Biochemist: The target is a DksA/TraR C4-type zinc finger domain-containing protein from Dermatophilaceae, possibly just one domain of it.

Its sequence is: MAPTPDVLEHLRELRREAGSRVAQFEASVRELGQLRNDSDTDDEHDPEGTTVTWERATQDAGARAAREHLAELDAAIARVEAGWDGTCRGCGRPIPAERLVARPSADQCVTCAARHR

The binder is a nanobody, numbered sequentially along the chain, and starts as: QVQLVESGGGLVQSGDSLRLSCTASGRTSRLYYMGWYRQAPGKRRELVADINSFGGAAYADSVKGRFTISRDNTKDTVYLQMNSLKPEDTAVYYCNAETSFGTLSYWGKGTQVTVSS

The predicted pose of the binder on its target:
């Protein structure tokens, strides 16, 4: 009934990859900020500083999204480690392993997940 | 925000194949999950297949082995290859895309698939 050890190992693998992605985004944000500071001609002398700011804003949004996904994986791992029984909230049957790997925060099987909202 | 446009629906005979496409445009970097749902007249919308940004996929039991979901992140496009179609597959097929935890969820307008016997 509880999710198999294989599912937990797959979630941990996804978590490692998601963590690496967060680190990559955060490094990119620091590099863009460093480039602006290192090439500092003052914003009033460089009206095109808007381009670097736009790139930084895009990378900041990506970093936030990556952190949210990492948090989702952490929560999914934590509930399994805490003894969650892996059953669908809608029908009570075990949620298939492929479903849990595809959607780590799933609490319903594919059939029951048709709820809108 | 994000717009999803489905294509590839149509009228086919039992045993035929179709390939659905859905392309996301807009702020797509947070779309960790994409999927296909379907709704037949008088029935609830059901999840057909789900895929994450790492390529992990899950399928409804009724389509397993016949349908294949895939995703091209460079084009922000998800595909559903539907083989060995049956009259029971007749429905409007909707593309869905979601952020982690499903905090933001986007839907296409749907594409009709009709399978005659």
């Amino acid at each position: 009934m509880a999710p198999t050890p294989d599912v937990l190992e797959h979630l941990r693998e996804l978590r490692r990859e998601a963590g690496s992605r967060v680190a990559q985004f955060e490094a990119s944000v620091r590099e863009l900020g460093q480039l602006r500071n290192d090439s500092d001609t003052d914003d009033e002398h460089d009206p095109e500083g808007t381009t670097v700011t736009w790139e930084r804003a895009t990378q900041d949004a990506g970093a936030r999204a990556a952190r949210e996904h990492l948090a989702e994986l952490d929560a999914a791992i934590a509930r399994v480690e805490a003894g969650w029984d892996g059953t669908c909230r809608g029908c009570g049957r075990p949620i298939p392993a492929e479903r849990l790997v595809a959607r780590p925060s799933a609490d319903q099987c594919v059939t029951c997940a048709a709820r809108h909202r | 925000q994000v717009q999803l446009v489905e294509s590839g629906g149509g009228l086919v005979q039992s045993g035929d194949s179709l390939r659905l496409s859905c392309t996301a445009s807009g702020r797509t970097s947070r779309l960790y999950y994409m999927g296909w749902y379907r709704q037949a007249p008088g029935k609830r919308r059901e999840l057909v297949a789900d895929i994450n940004s790492f390529g992990g996929a899950a399928y409804a039991d009724s389509v397993k082995g016949r349908f294949t979901i895939s995703r091209d992140n460079t084009k922000d496009t998800v595909y559903l290859q539907m083989n060995s179609l049956k009259p029971e597959d007749t429905a409007v097929y909707y593309c869905n895309a979601e952020t982690s935890f499903g905090t933001l969820s986007y839907w296409g307008k749907g594409t009709q698939v009709t399978v005659s016997s």

Where is the site?

Structural biologist: It spans helices and loops of the target, including a helical stretch with E68, H69 and E72 and an arginine-bearing region around R99, A102 and R103. All structures and changes in binding here are computed, and no measurement confirms them.

Biochemist: Binder N52, in CDR2, hydrogen-bonds to the backbone of target V101 and A102. What does N52->M do?

Structural biologist: Predicted binding is greatly reduced, and no reliable pose emerges. Methionine is longer and lacks the amide, so it probably cannot pair with that backbone. We keep the starting design.

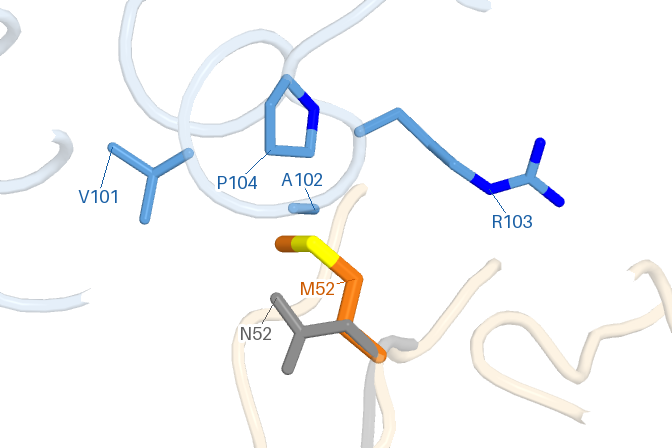
N52->M overlaid on the earlier pose near target V101 and A102, with the old side chain gray, the new one orange and target residues blue. Only one of the repeated predictions is pictured each time, with dashes for its possible hydrogen bonds; some don't hold up in repeat predictions, and the text doesn't count them.

Biochemist: In CDR3, F101 rests against target A71 and E72, and its backbone hydrogen-bonds to E72. How about F101->R?

Structural biologist: It is expected to be a weaker binder, and its placement is uncertain. Despite the nearby glutamate, a flexible, charged chain seems a poor replacement for a flat ring. F101 stays.

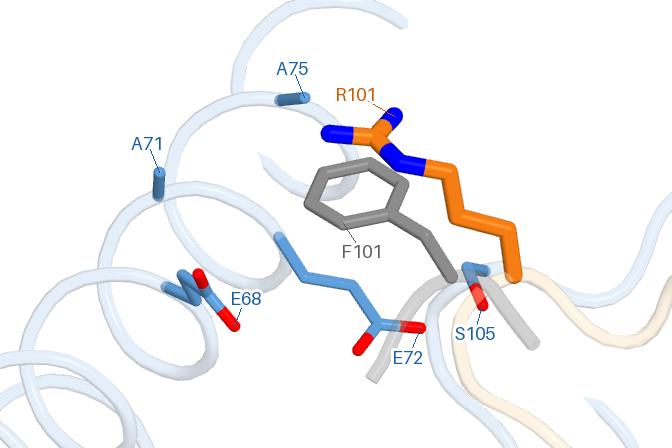
F101->R beside target A71, E72 and A75.

Biochemist: Y33 in CDR1 lies against target E72, R103 and P104, and S100 in CDR3 against E68 and E72. Both hydrogen-bond to E72. What about Y33->F with S100->V?

Structural biologist: The calculation disfavors the pair and settles on no trustworthy pose. Each substitution removes a hydroxyl, plausibly depriving E72 of partners, but their effects cannot be separated. Neither is kept.

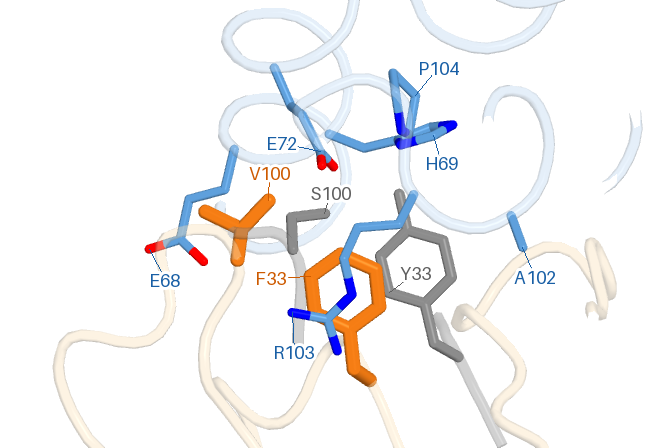
Y33->F and S100->V near target E68, E72 and R103.

Biochemist: D50 in CDR2 forms salt bridges with target R99 and R103. What happens with D50->R?

Structural biologist: That is predicted to be severely damaging. The complex cannot be modelled with confidence, but a positive charge facing those arginines would likely turn attraction into repulsion. D50 remains.

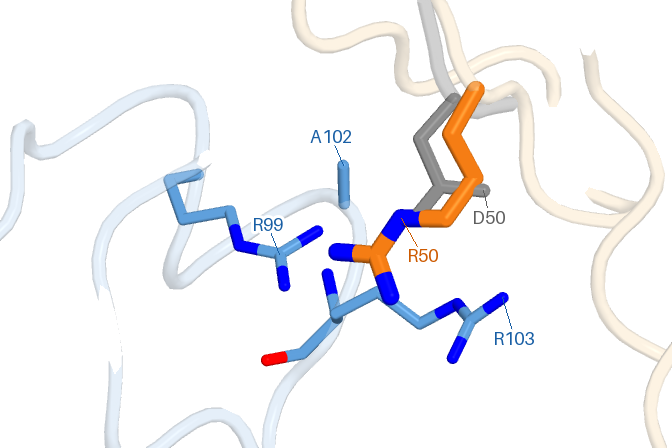
D50->R overlaid on the earlier pose by target R99 and R103.

Biochemist: Y32 in CDR1 leans on target H69. And Y32->D?

Structural biologist: The modelled interface deteriorates, so it is dropped. The aspartate hardly reaches H69, and the nanobody shifts. Among other changes, binder Y37 gains a hydrogen bond to target R99, but the D50 bridge to R99 and the binder K64 bridge to target E98 break. An acid may sit badly near target E68 and E72.

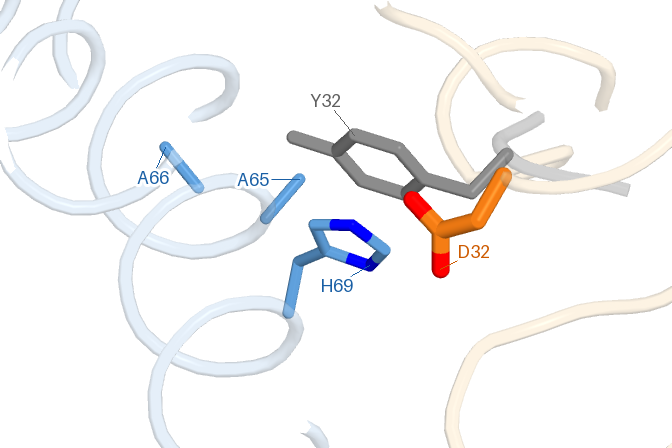
Y32->D near target A65 and H69.

Biochemist: The binder has its own E98, in CDR3, salt-bridged to target R103. What does E98->W give?

Structural biologist: A much weaker binder is expected, with no dependable pose. Tryptophan adds bulk and removes the charge that presumably holds R103. The glutamate stays.

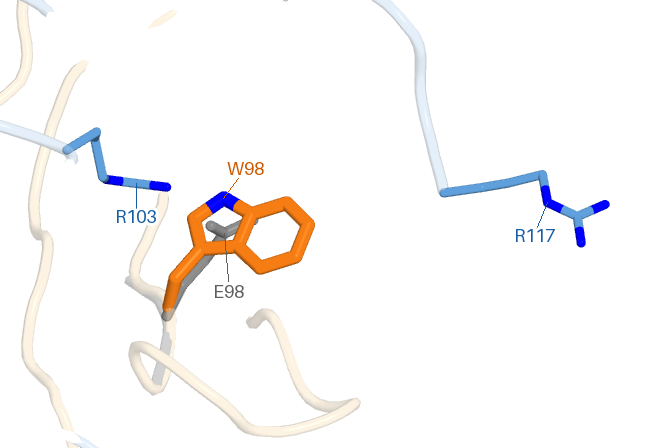
Binder E98->W overlaid on the earlier pose near target R103 and R117.

Biochemist: Back at Y32, against target H69, how does Y32->K fare?

Structural biologist: Predicted binding is reduced, and we keep tyrosine. Lysine hydrogen-bonds to H69 and bridges to target E72, yet the pose shifts. Binder R30 loses its bridge to target E68, D50 loses R99, and binder L47 leaves target V110. With either charge here, disruption elsewhere seems to outweigh the gains.

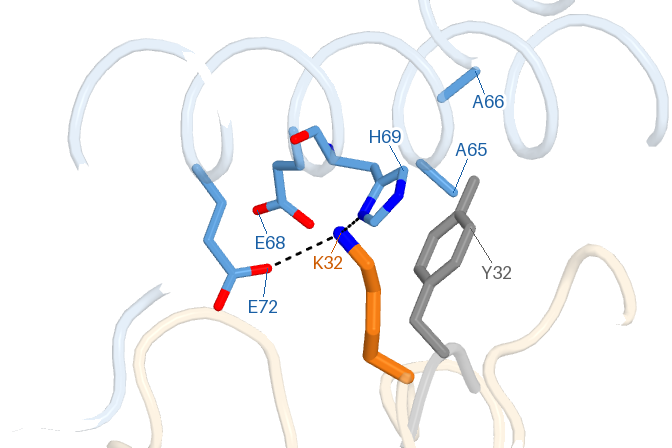
Y32->K among target E68, H69 and E72.

Biochemist: In CDR2, F54 sits against target R21, while Y59 only grazes target E98 and V110. What about F54->Y with Y59->F?

Structural biologist: The modelled interface improves, and this becomes the working design. Y54 now lies against target L14 and H69, while F59 remains marginal. The ring at 54 may have found a better seat, though neither substitution can be credited alone.

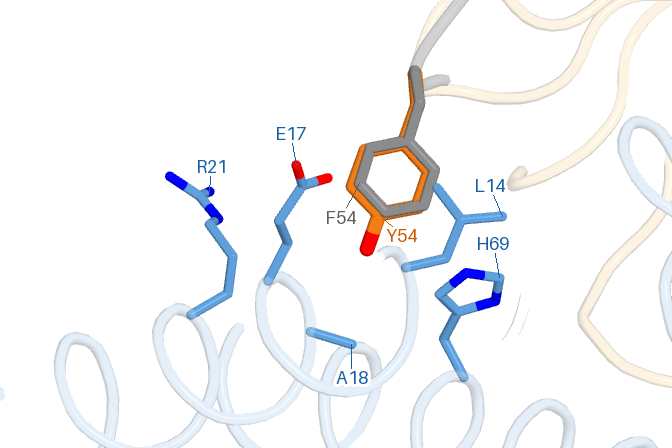
F54->Y near target L14, R21 and H69.

Biochemist: Y32 now touches target A65 and H69. What follows from Y32->Q?

Structural biologist: It is predicted to be advantageous and joins the working design. Glutamine only brushes target A65, H69 and E72, while binder R30 leaves A65 and N52 loses its bond to V101 and its packing on A102. The contacts do not explain the gain. Being neutral, glutamine may avoid the disruption seen with aspartate and lysine, although those were tried on an earlier background.

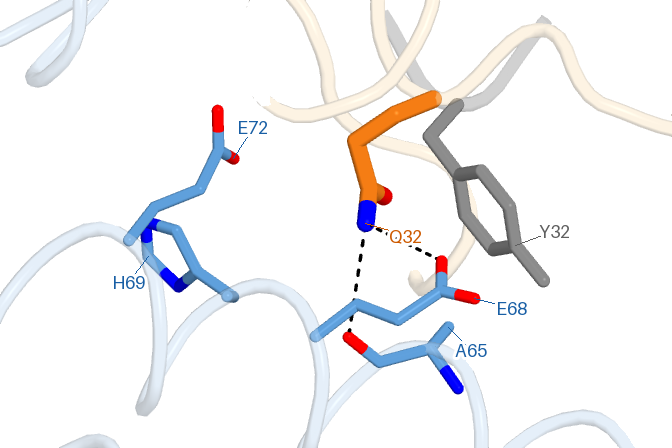
Y32->Q near target A65, H69 and E72, with the old binder overlaid on the new pose.

Biochemist: Binder E98 lies along target R103 and keeps its salt bridge. How does E98->P do?

Structural biologist: The calculation strongly disfavors it and gives no credible pose. Like tryptophan, proline cannot supply the charge, and it may also distort CDR3. It is set aside.

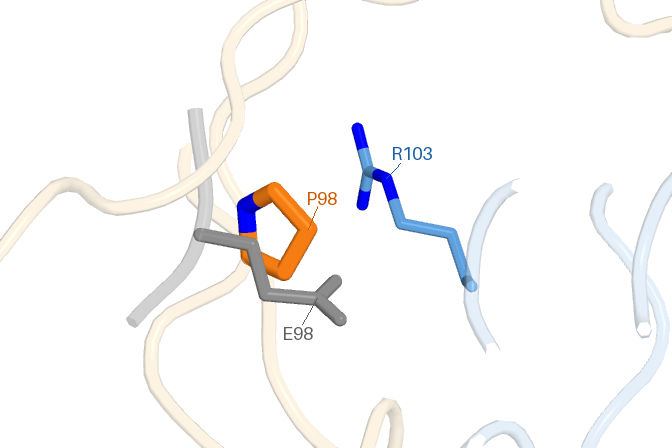
Binder E98->P overlaid on the earlier pose beside target R103.

Biochemist: D50 now contacts target A102 and R103, bridging to the latter. And D50->W?

Structural biologist: Predicted binding is sharply reduced, so aspartate stays. Tryptophan still touches A102 but loses R103. Since a large neutral residue fares badly as well as a positive one, the position probably needs a compact acid.

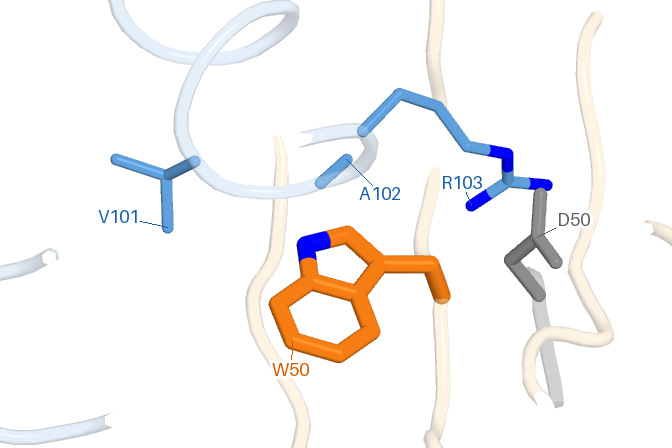
D50->W beside target A102 and R103.

Biochemist: Y33 hydrogen-bonds to target E72 and also touches R103. What does Y33->I do?

Structural biologist: It is predicted to be very damaging, leaving the pose unresolved. Isoleucine has neither the ring nor the hydroxyl, so it likely cannot span E72 and R103. Y33 is retained.

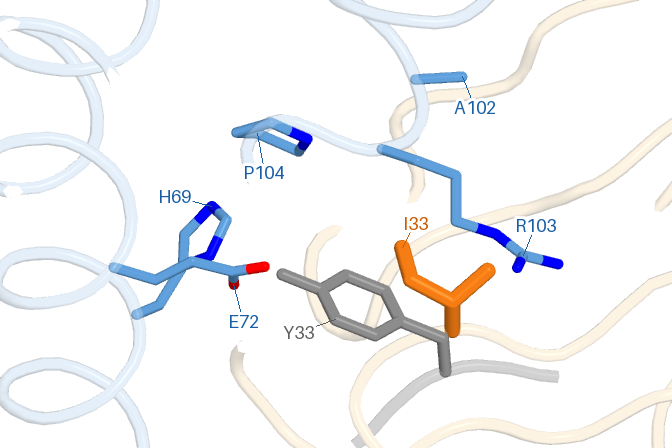
Y33->I near target E72, R103 and P104.

Biochemist: A58 in CDR2 touches target A102. How about A58->Y?

Structural biologist: This is expected to be a stronger binder and becomes the working design. Tyrosine spreads over target P96, E98, R99 and V110, apparently covering surface that alanine leaves open. Elsewhere, Q32 gains a hydrogen bond to H69, F101 reaches target S105, and binder W107 meets target R117.

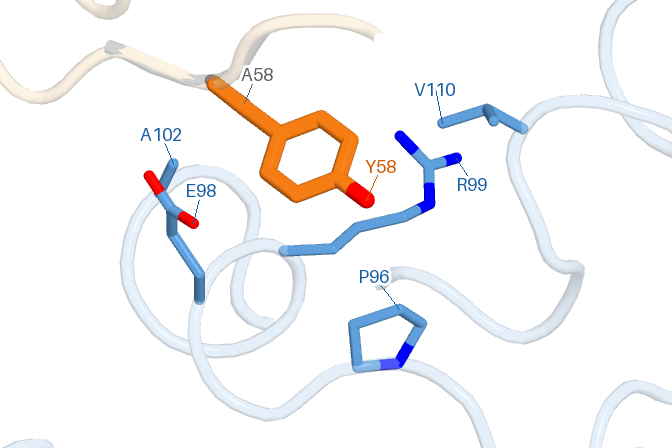
A58->Y among target P96, E98, R99 and V110, with the old binder overlaid on the new pose.

Biochemist: Binder F101 now covers target A71, E72, A75 and S105, with its backbone bonded to E72. What about F101->L?

Structural biologist: The modelled interface deteriorates, and F101 stays. Leucine keeps the contacts with E72 but loses the rest, and binder E98 loses a salt bridge to target R117. Taken with the arginine result, this suggests that the broad ring matters beyond hydrophobicity alone.

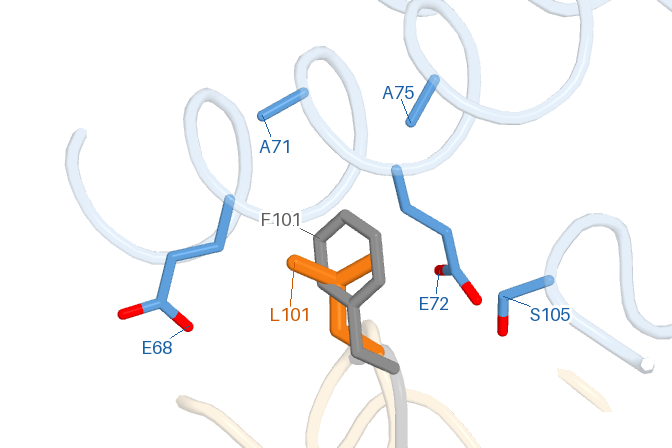
F101->L near target A71, E72, A75 and S105.

Biochemist: In the working design, binder E98 bridges to both target R103 and R117. What happens with E98->I?

Structural biologist: Predicted binding is heavily reduced, with no convincing pose, so it is discarded. Tryptophan, proline and isoleucine differ in shape but all lack the negative charge, the likeliest common cause.

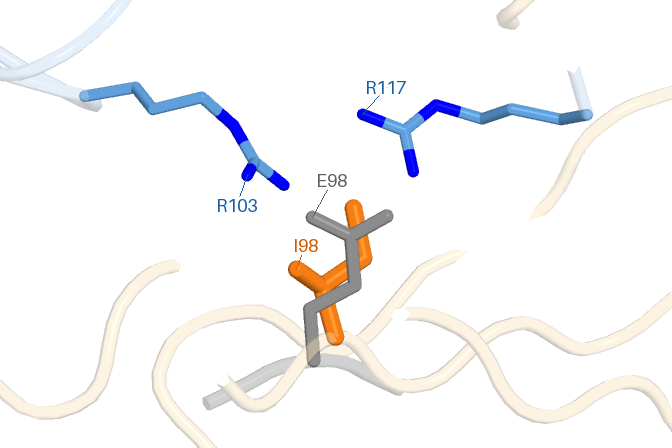
Binder E98->I overlaid on the earlier pose by target R103 and R117.

Biochemist: The binder's S105, in CDR3, hydrogen-bonds to target R117. And S105->T?

Structural biologist: It is predicted to be tolerated, with binding about unchanged, and we keep serine. Threonine scarcely contacts R117, and F101 slips off the target's S105. Those contacts appear to contribute little.

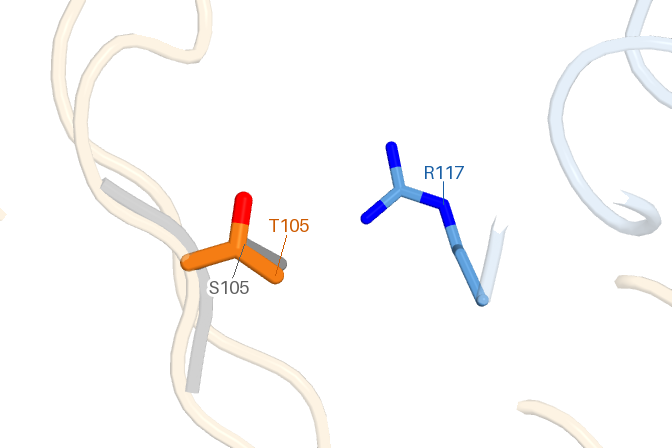
Binder S105->T beside target R117.

Biochemist: Which design is best overall?

Structural biologist: The one carrying Y32->Q, F54->Y, A58->Y and Y59->F. Its interface is modelled with confidence, and predicted binding is greatly improved over the start.

Its sequence is: QVQLVESGGGLVQSGDSLRLSCTASGRTSRLQYMGWYRQAPGKRRELVADINSYGGAYFADSVKGRFTISRDNTKDTVYLQMNSLKPEDTAVYYCNAETSFGTLSYWGKGTQVTVSS

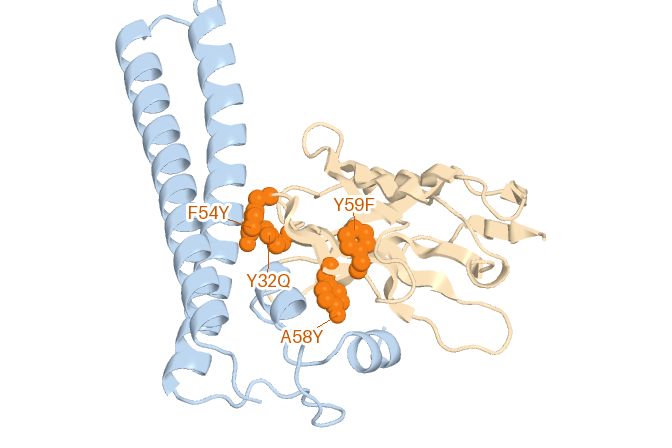
The final complex, with the target pale blue, the binder pale orange and side chains that differ from the start as orange spheres.

Biochemist: So what does this target want from a binder?

Structural biologist: The predictions favor acids at binder positions 50 and 98, both pairing with target R103 and the latter also with R117. They favor asparagine at 52, bonded to the backbone of target A102. Target E72 takes hydrogen bonds from binder Y33, S100 and the backbone of F101, whose ring covers the adjoining helix. The serine's own importance is not isolated.

Around that core, the calculations prefer tyrosine at 58, covering the patch from target P96 to V110, and neutral glutamine at 32 beside target H69. Tyrosine at 54 is favored too, though tried only alongside F59, and 105 accepts serine or threonine.

They argue against removing either acid, putting methionine at 52, replacing the rings at 33 or 101 with nonaromatic chains, or dropping the hydroxyls at 33 and 100 together. They also disfavor either charge at 32, where even a new salt bridge comes at the cost of contacts elsewhere.